# Design review: an antibody Fv against the molybdopterin synthase sulfur carrier subunit

## The starting interface

The target is the sulfur carrier subunit of molybdopterin synthase from Planctomycetota, a small protein whose family ends in a Gly-Gly tail that carries sulfur for cofactor synthesis. The binder is an antibody Fv with a heavy chain (HC) and a light chain (LC). Every structure and binding effect below is a computed estimate, and only experiments could confirm it.

Target sequence: MQDNAMQIDPTPLARGNATLRISLFAGMADLAGCRAVEIEWAGGSVALLRSSLAAALPAIEPLLGRSAVAVGGVYATNEATVPCDAEVAIIPPVSGG

Starting binder sequence: VH: QVQLQQSGPELEKPGASVKISCKASGYDITDQPMNWVKQSHGKSLEWIGLIILGYDIISYNQKFRGKATLTVDKSSSTAYMDLLSLTSEDSAVYFCARRDLFDLERDYWGSGTPVTVSS VL: DIELTQSPAIMSASPGEKVTMTCSASSSSDIVHWYQQKSGTSPKRWIYDVSNLASGVPGRFSGSGSGNSYSLTISSVEAEDDATYYCQQIDNGLATFGSGTKVEIK

A model of the two together, with the target as the first chain:
Amino acid sequence: MQDNAMQIDPTPLARGNATLRISLFAGMADLAGCRAVEIEWAGGSVALLRSSLAAALPAIEPLLGRSAVAVGGVYATNEATVPCDAEVAIIPPVSGG
Amino acid sequence: QVQLQQSGPELEKPGASVKISCKASGYDITDQPMNWVKQSHGKSLEWIGLIILGYDIISYNQKFRGKATLTVDKSSSTAYMDLLSLTSEDSAVYFCARRDLFDLERDYWGSGTPVTVSS
Amino acid sequence: DIELTQSPAIMSASPGEKVTMTCSASSSSDIVHWYQQKSGTSPKRWIYDVSNLASGVPGRFSGSGSGNSYSLTISSVEAEDDATYYCQQIDNGLATFGSGTKVEIK
């Protein structure tokens, strides 16, 4: 378990006090000034993840609504669930030019 | 190809203002970061700020807040930087530089606009 | 406020020599780029994200580092490498350029 020491409570596997590490790719990292950020994450939707990221990294907040989110290496919709132990990446929006 | 064409040299008196232009071609100017950089004669580069108009992002180096104002006009595909209340310390070459949100190796610079503030 | 100090400020080298320059930062952000500027020209992004060479950059260049210290190395300098090299660090949306290292090739 990368984010937390082993839990000793016999509760459902989705429950945790995990710190989720979120990777920022390309220009997202440039604007944020970091390659990754850690947030407290007990699970939730991709939509909730974007809100949590906006609070943690206000410099990229205007980009987050149009950025792609990958969970476990697969692009996810806003309704998809992000487990507390997920691998998460944020990819900047693609546009012309 | 992406090209940036900057306005020509400026000679100004202290206390004046100047507006420098950077006309972009080859992409939608609102979609990518436009940076501005100052280089005083024979000295290092200083980052002034960036604007990504399509995302309502404007970010300034605190040193230049109140000195520089960044804007973009989509209809003319032109970025502008206004320098206010000029002093001799503002004499420099000013570059516009377009970055790419997706491809970090892409890097496009204007040729620079010299500004000279005579006392 | 990020402080980025490059060392040395000026160096001379003969063709074929190995040169290394350093960039010392007050911030431990790992978002670091390098630029080459030849006299009378605009800067060019040379190395991005610490160690990736920009397109067209010769393989004799390399970048490395972590934390507060970053380096640019030219394994065997050539006459065309005569330029000033600037590091740039980005931390929380603030980009800062280093003081520069001027490389003079004899």

Residues are numbered sequentially along each chain, not by an antibody scheme. Mutations are tried in turn on the parent, meaning the best design so far by prediction.

The starting design sits across one helix of the target and the loops around it. HC CDR2 lays Leu50 and Ile52 on target Leu31, while Tyr55 and Ile57 cover a patch of Pro62, Leu63, Arg66 and Pro93. HC CDR3 runs past Gly27, Ala26 and Val94, and HC CDR1 reaches Ser95 and Gly97 near the tail. The light chain takes the other side: Asp30 and Asp49 form salt bridges with target Arg35, Ile31 nestles among Ala29 to Arg35, and CDR3 meets Asp30 to Gly33.

## LC CDR1 and HC CDR2

The first variant is LC Ile31Leu. In the parent, this CDR1 isoleucine packs against target Ala29, Asp30, Gly33, Cys34 and Arg35. By the model's reckoning, the variant is a weaker binder than the parent. The new side chain has no reliable modelled position, so its contacts can't be read. Leucine is the same size but branches differently, which may suit this close-packed spot less well.

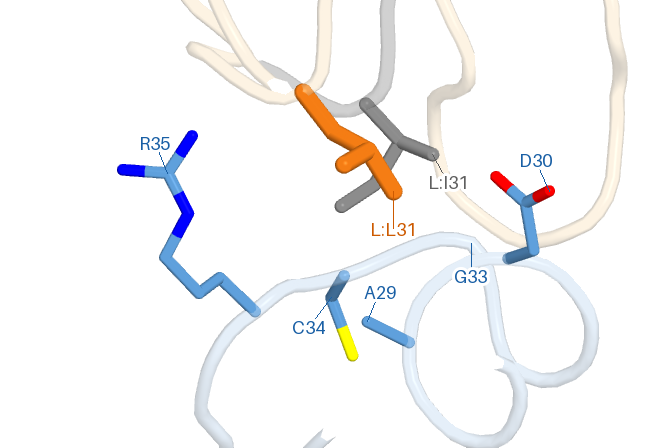
LC Ile31Leu, with the old side chain in gray, the new one in orange and target residues Ala29, Asp30, Gly33, Cys34 and Arg35 in blue. In every panel, a dashed line is a polar contact in that particular model; the text follows the consensus of the predictions, so the two can differ.

Next comes HC Ile52His + Tyr55Gln, both in CDR2. Ile52 rests on target Leu31; Tyr55 covers Leu63, Arg66 and Pro93. With both changed, binding is expected to decrease sharply relative to the parent. Neither new residue is placed with confidence. Both mutations put polar groups where the parent has greasy or aromatic contact, a likely cost, but the pair doesn't show which matters more.

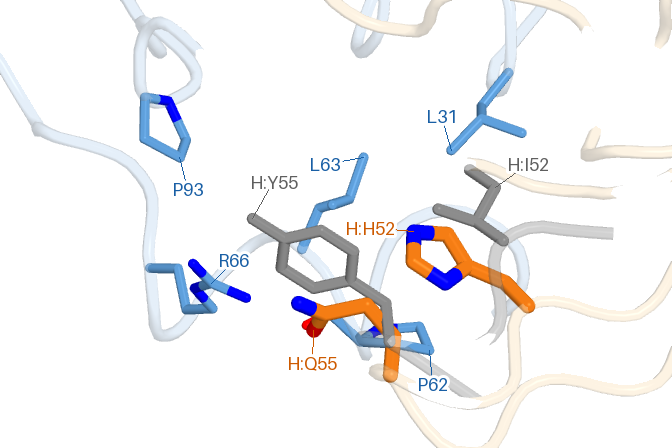
HC Ile52His and Tyr55Gln, with target residues Leu31, Pro62, Leu63, Arg66 and Pro93.

HC Tyr55Gln is then tried alone, with Ile52 intact and the same tyrosine contacts at stake. Scored against the parent, its predicted binding is judged much worse. Glutamine's position is again uncertain. The loss of the aromatic ring probably explains much of the drop, and this mutation alone is enough for a large predicted loss. What Ile52His adds remains open.

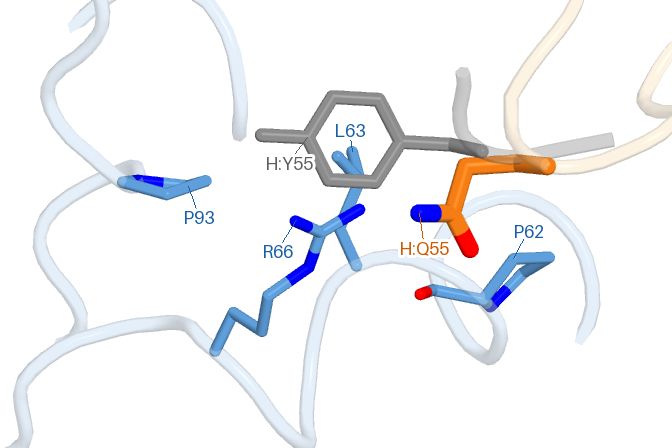
HC Tyr55Gln laid onto the earlier design's pose, with target residues Pro62, Leu63, Arg66 and Pro93.

## LC CDR3 and the tip of HC CDR3

LC Asp91Lys swaps an acid for a base in CDR3, where the aspartate only grazes target Ala32 and Gly33. Our calculations indicate that the mutation favors complex formation with the target, and the variant becomes the parent. The contacts don't explain the gain: Lys91 makes only slight contact with Gly33, and HC Asp31 loses its packing on Ser95.

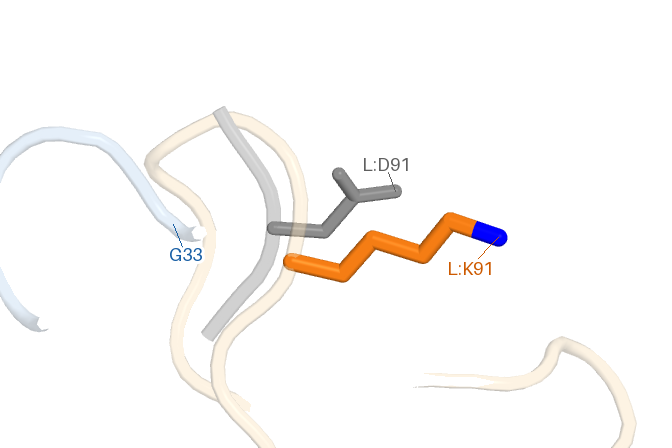
LC Asp91Lys, with target residue Gly33.

HC Phe102Tyr + LC Asn92Leu changes both CDR3 loops. Phe102 packs on target Ile91 and Val94, and Asn92 pairs backbone to backbone with Gly33. With these mutations, the binder is predicted to grip the target far worse. Neither new side chain has a dependable position. Tyrosine would bring a hydroxyl into a nonpolar contact, which may hurt, but the shares of the two mutations can't be separated.

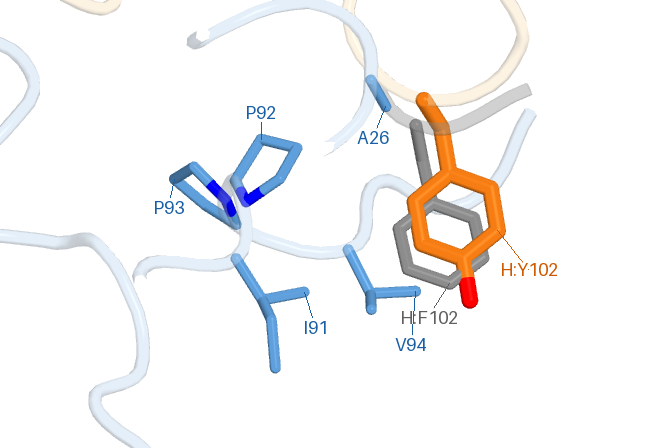
HC Phe102Tyr, with target residues Ala26, Ile91, Pro92, Pro93 and Val94.

## HC CDR2 and LC CDR1 around the helix

HC Leu50Gln + LC Ile31Leu touches both chains. Leu50 packs on target Leu31, while Ile31 now packs on Ala29, Gly33 and Cys34. By the model's reckoning, the variant is a weaker binder than the parent. Gln50 only skims target Leu31, as might be expected of a polar group against a greasy one. LC Leu31 reaches Ala29, Asp30, Cys34 and Arg35, and LC Ile90 gains packing on Gly33, so added contact doesn't rescue the pair.

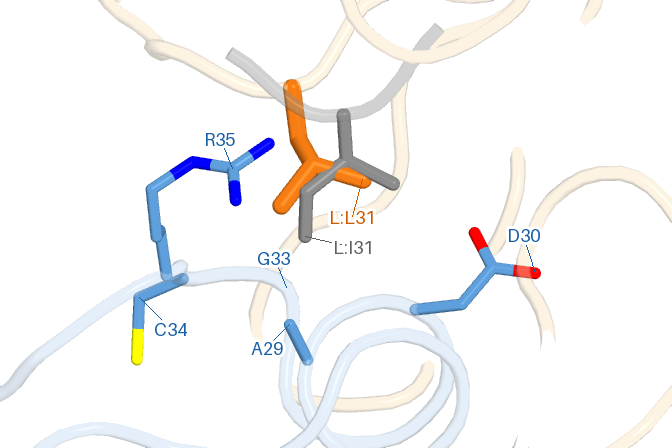
LC Ile31Leu from the paired variant, with target residues Ala29, Asp30, Gly33, Cys34 and Arg35.

LC Ile31Leu now stands alone beside Lys91, replacing the same contacts with Ala29, Gly33 and Cys34. Once this variant is considered, binding is expected to decrease relative to the parent. Leu31 packs on Ala29, Asp30 and Gly33, and Ile90 again gains Gly33. The contact list looks no poorer, so it doesn't account for the loss; a subtler difference in shape is possible.

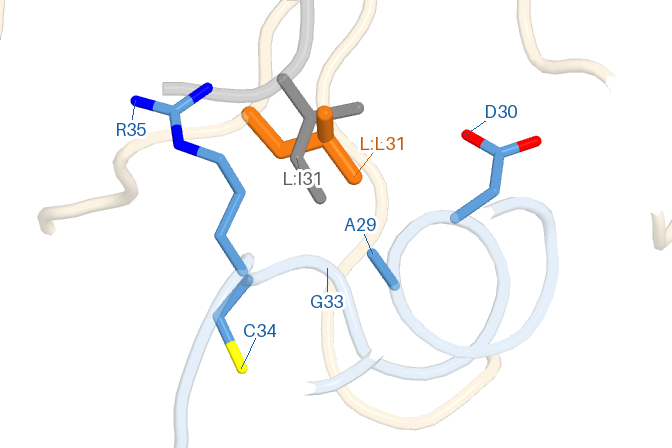
LC Ile31Leu on its own beside Lys91, with target residues Ala29, Asp30, Gly33, Cys34 and Arg35.

HC Tyr55Trp keeps an aromatic ring at the position that covers Leu63, Arg66 and Pro93. The variant has been scored against the parent, and its predicted binding is judged worse. Trp55 still packs on all three residues. Its larger ring system may fit less comfortably, and it lacks tyrosine's hydroxyl.

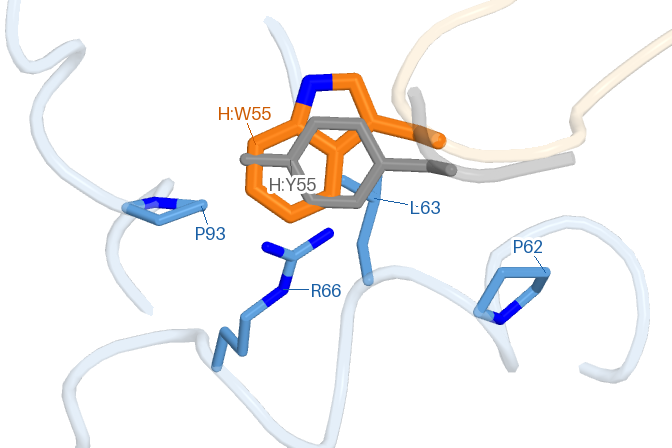
HC Tyr55Trp, with target residues Pro62, Leu63, Arg66 and Pro93.

HC Gly54Ile + Tyr55Met changes neighbors. Gly54 lies lightly against Arg66, and Tyr55 makes its usual three contacts. Our calculations indicate that the pair strongly disfavors complex formation. Neither new residue is confidently placed. Methionine is greasy but not aromatic, and isoleucine adds bulk where there was none; either could contribute.

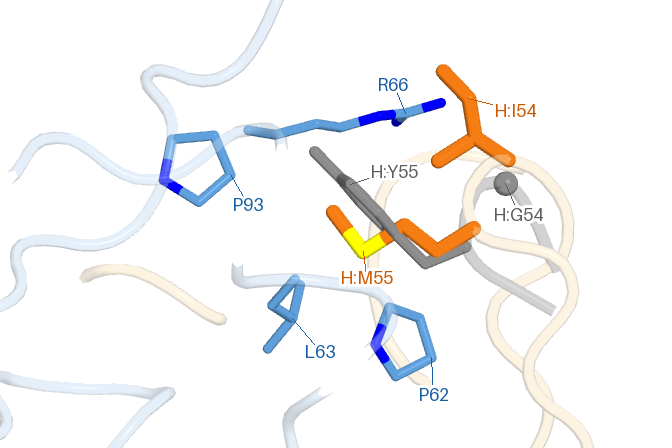
HC Gly54Ile and Tyr55Met, with target residues Pro62, Leu63, Arg66 and Pro93.

HC Leu53Asp alters a CDR2 residue with no lasting contact to the target. With Leu53Asp, the binder is predicted to grip the target about the same, and the parent is kept. Asp53 finds no lasting contact either, which fits a side chain that sits outside the interface.

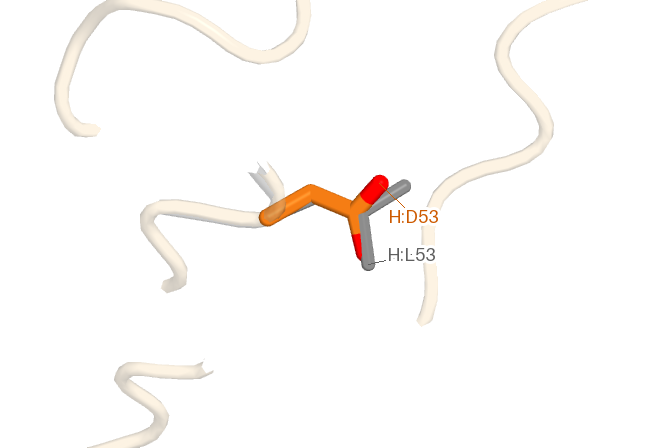
HC Leu53Asp, with no target residue close enough to be drawn.

HC Leu50Tyr + Ile57Phe enlarges two CDR2 side chains, one on target Leu31 and the other on Pro62 and Leu63. By the model's reckoning, this variant is a far weaker binder than the parent. Tyr50 has only light contact with Leu31 and Ala59, and Phe57 shifts to Pro58 and Pro62. Around them, Ile52 gains Pro62 and Phe102 gains Leu63 and Arg66, but Tyr55 loses Leu63 and Phe102 loses Val94. The bulkier rings may be pushing their neighbors out of place.

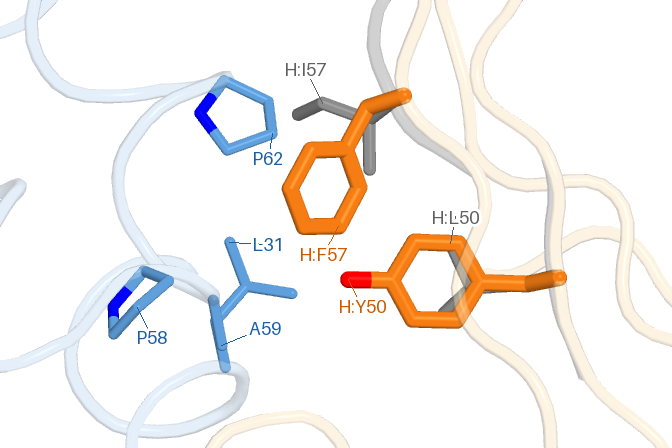
HC Leu50Tyr and Ile57Phe, with the old binder laid onto the new pose and target residues Leu31, Pro58, Ala59 and Pro62.

## The two CDR3 loops

HC Leu101Lys + LC Ile90Tyr places one mutation in each CDR3. Leu101 pairs its backbone with Gly27 and packs on target Leu31 and Leu63; Ile90 packs on Asp30. Binding is expected to decrease sharply relative to the parent. Neither replacement has a trustworthy position. A charged lysine is a poor match for two leucines, though tyrosine's share is unknown.

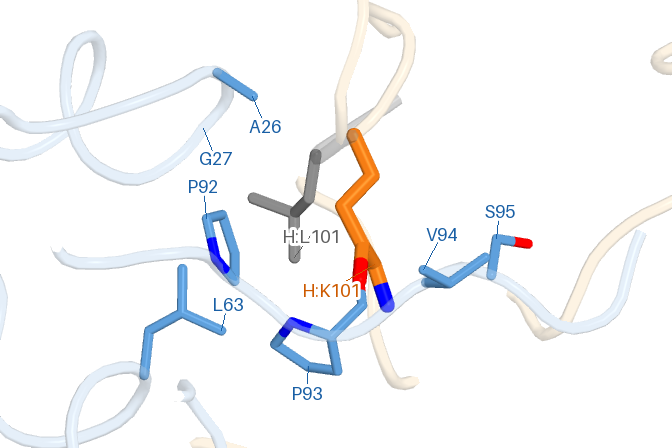
HC Leu101Lys, with target residues Ala26, Gly27, Leu63, Pro92, Pro93, Val94 and Ser95.

LC Gly93Leu gives a side chain to a glycine that lies only lightly against Leu31, Ala32 and Gly33. The variant has been scored against the parent, and its predicted binding is judged far better, so it becomes the parent. Leu93 packs on target Leu31, Ala59 and Ile60 and pairs its backbone with Leu31, as does Asn92. LC Ile31 gives up Gly33. The likely reason is new greasy contact where glycine offered little.

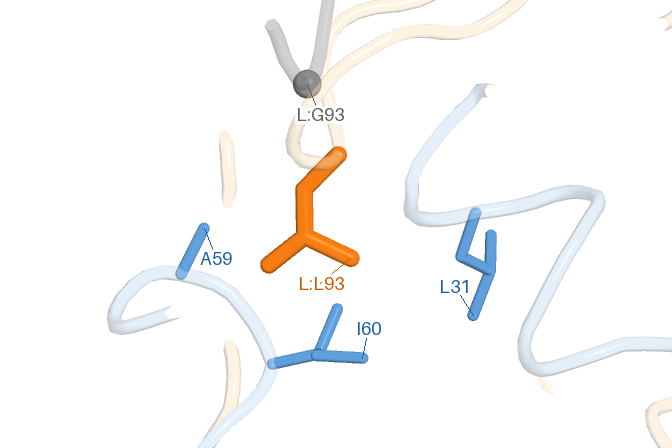
LC Gly93Leu, with the old binder laid onto the new pose and target residues Leu31, Ala59 and Ile60.

## HC CDR1, the base of HC CDR3 and LC CDR1

HC Asp31Lys + Leu101Phe joins a CDR1 residue that brushes Ser95 and Gly96 to the CDR3 leucine paired with Gly27. Our calculations indicate that the pair disfavors complex formation. Lys31 still brushes Ser95. Phe101 keeps the backbone pairing and packs on Gly27, Leu31, Leu63 and Pro92, but LC Leu93 loses Ala59. The larger ring may disturb that neighboring contact; the pair leaves the cause unsettled.

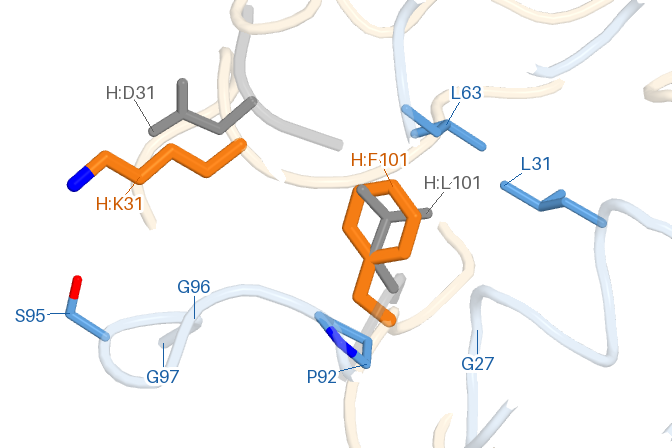
HC Asp31Lys and Leu101Phe, with target residues Gly27, Leu31, Leu63, Pro92, Ser95, Gly96 and Gly97.

HC Leu104Gln changes a CDR3 leucine that packs on Ala26 and Asp30. With Leu104Gln, the binder is predicted to grip the target worse. Gln104 keeps both contacts and adds a hydrogen bond to Asp30. That bond may not repay the cost of burying a polar group.

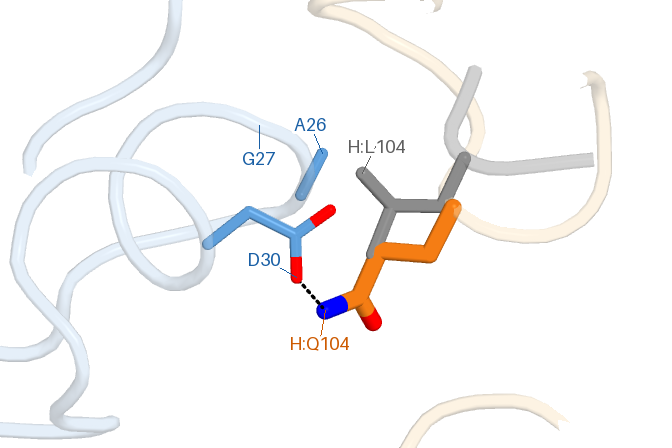
HC Leu104Gln, with target residues Ala26, Gly27 and Asp30.

HC Gln32Glu + LC Ile31Leu pairs a CDR1 glutamine that has no lasting contact with the LC isoleucine, now packed only on Ala29. By the model's reckoning, this variant is a stronger binder than the parent, and it takes over that role. Glu32 hydrogen-bonds to Ser95, and LC Leu31 packs on Ala29, Asp30 and Arg35. The new polar contact may help, but the pair doesn't isolate it. Leu31 was predicted weaker alone, before Leu93 was present.

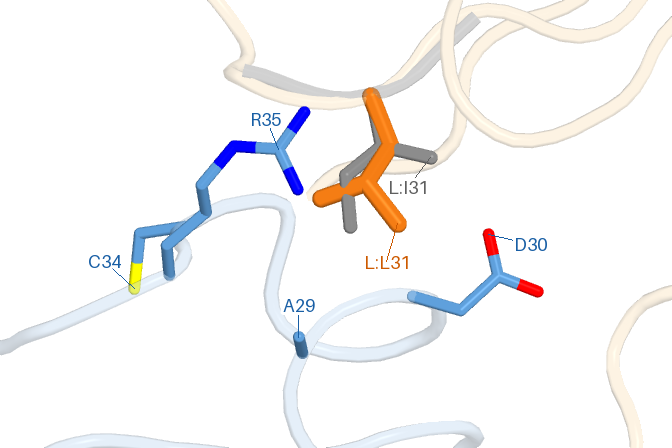
LC Ile31Leu from the variant that also carries HC Gln32Glu, with target residues Ala29, Asp30, Cys34 and Arg35.

This last variant is the overall best, predicted to bind far better than the starting design. It carries HC Gln32Glu and LC Ile31Leu, Asp91Lys and Gly93Leu.

Final binder sequence: VH: QVQLQQSGPELEKPGASVKISCKASGYDITDEPMNWVKQSHGKSLEWIGLIILGYDIISYNQKFRGKATLTVDKSSSTAYMDLLSLTSEDSAVYFCARRDLFDLERDYWGSGTPVTVSS VL: DIELTQSPAIMSASPGEKVTMTCSASSSSDLVHWYQQKSGTSPKRWIYDVSNLASGVPGRFSGSGSGNSYSLTISSVEAEDDATYYCQQIKNLLATFGSGTKVEIK

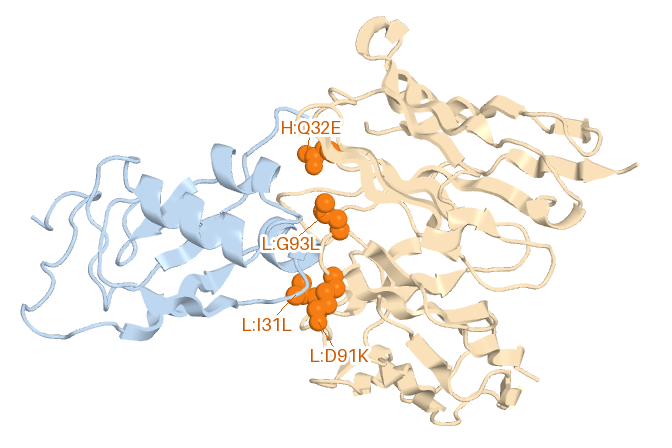
The whole final complex, with the target in pale blue, the binder in pale orange and the side chains that differ from the start as orange spheres.

## What this target wants from a binder

The predictions favor a greasy, closely fitted center with polar contacts around it. At HC 55, they favor tyrosine: glutamine and tryptophan each lose alone, and methionine loses alongside Gly54Ile. Keep HC Ile57 on Pro62 and Leu63, and be wary of enlarging it or Leu50, though those two were enlarged only together.

In HC CDR3, leucine at 104 is favored over glutamine. Leucine at 101 also looks the safer choice, since lysine and phenylalanine there both appear in losing pairs. Phe102 deserves similar caution, with the same doubt.

On the light chain, the clearest lesson is a greasy side chain at 93, set against Leu31, Ala59 and Ile60. Lysine at 91 is favored too, for reasons the contacts don't show. Position 31 depends on its surroundings: leucine loses alone in two earlier parents, yet belongs to the final design. Asp30 and Asp49 answer the positive charge of target Arg35 and were never varied, so keeping them is sensible but untested. At the tail, glutamate at HC 32 offers Ser95 a hydrogen bond, with its own share of the gain unproven.

What to avoid, then, is polar replacement of packed greasy residues, and extra bulk where the fit is already close. HC 53 appears free to vary, at least between leucine and aspartate.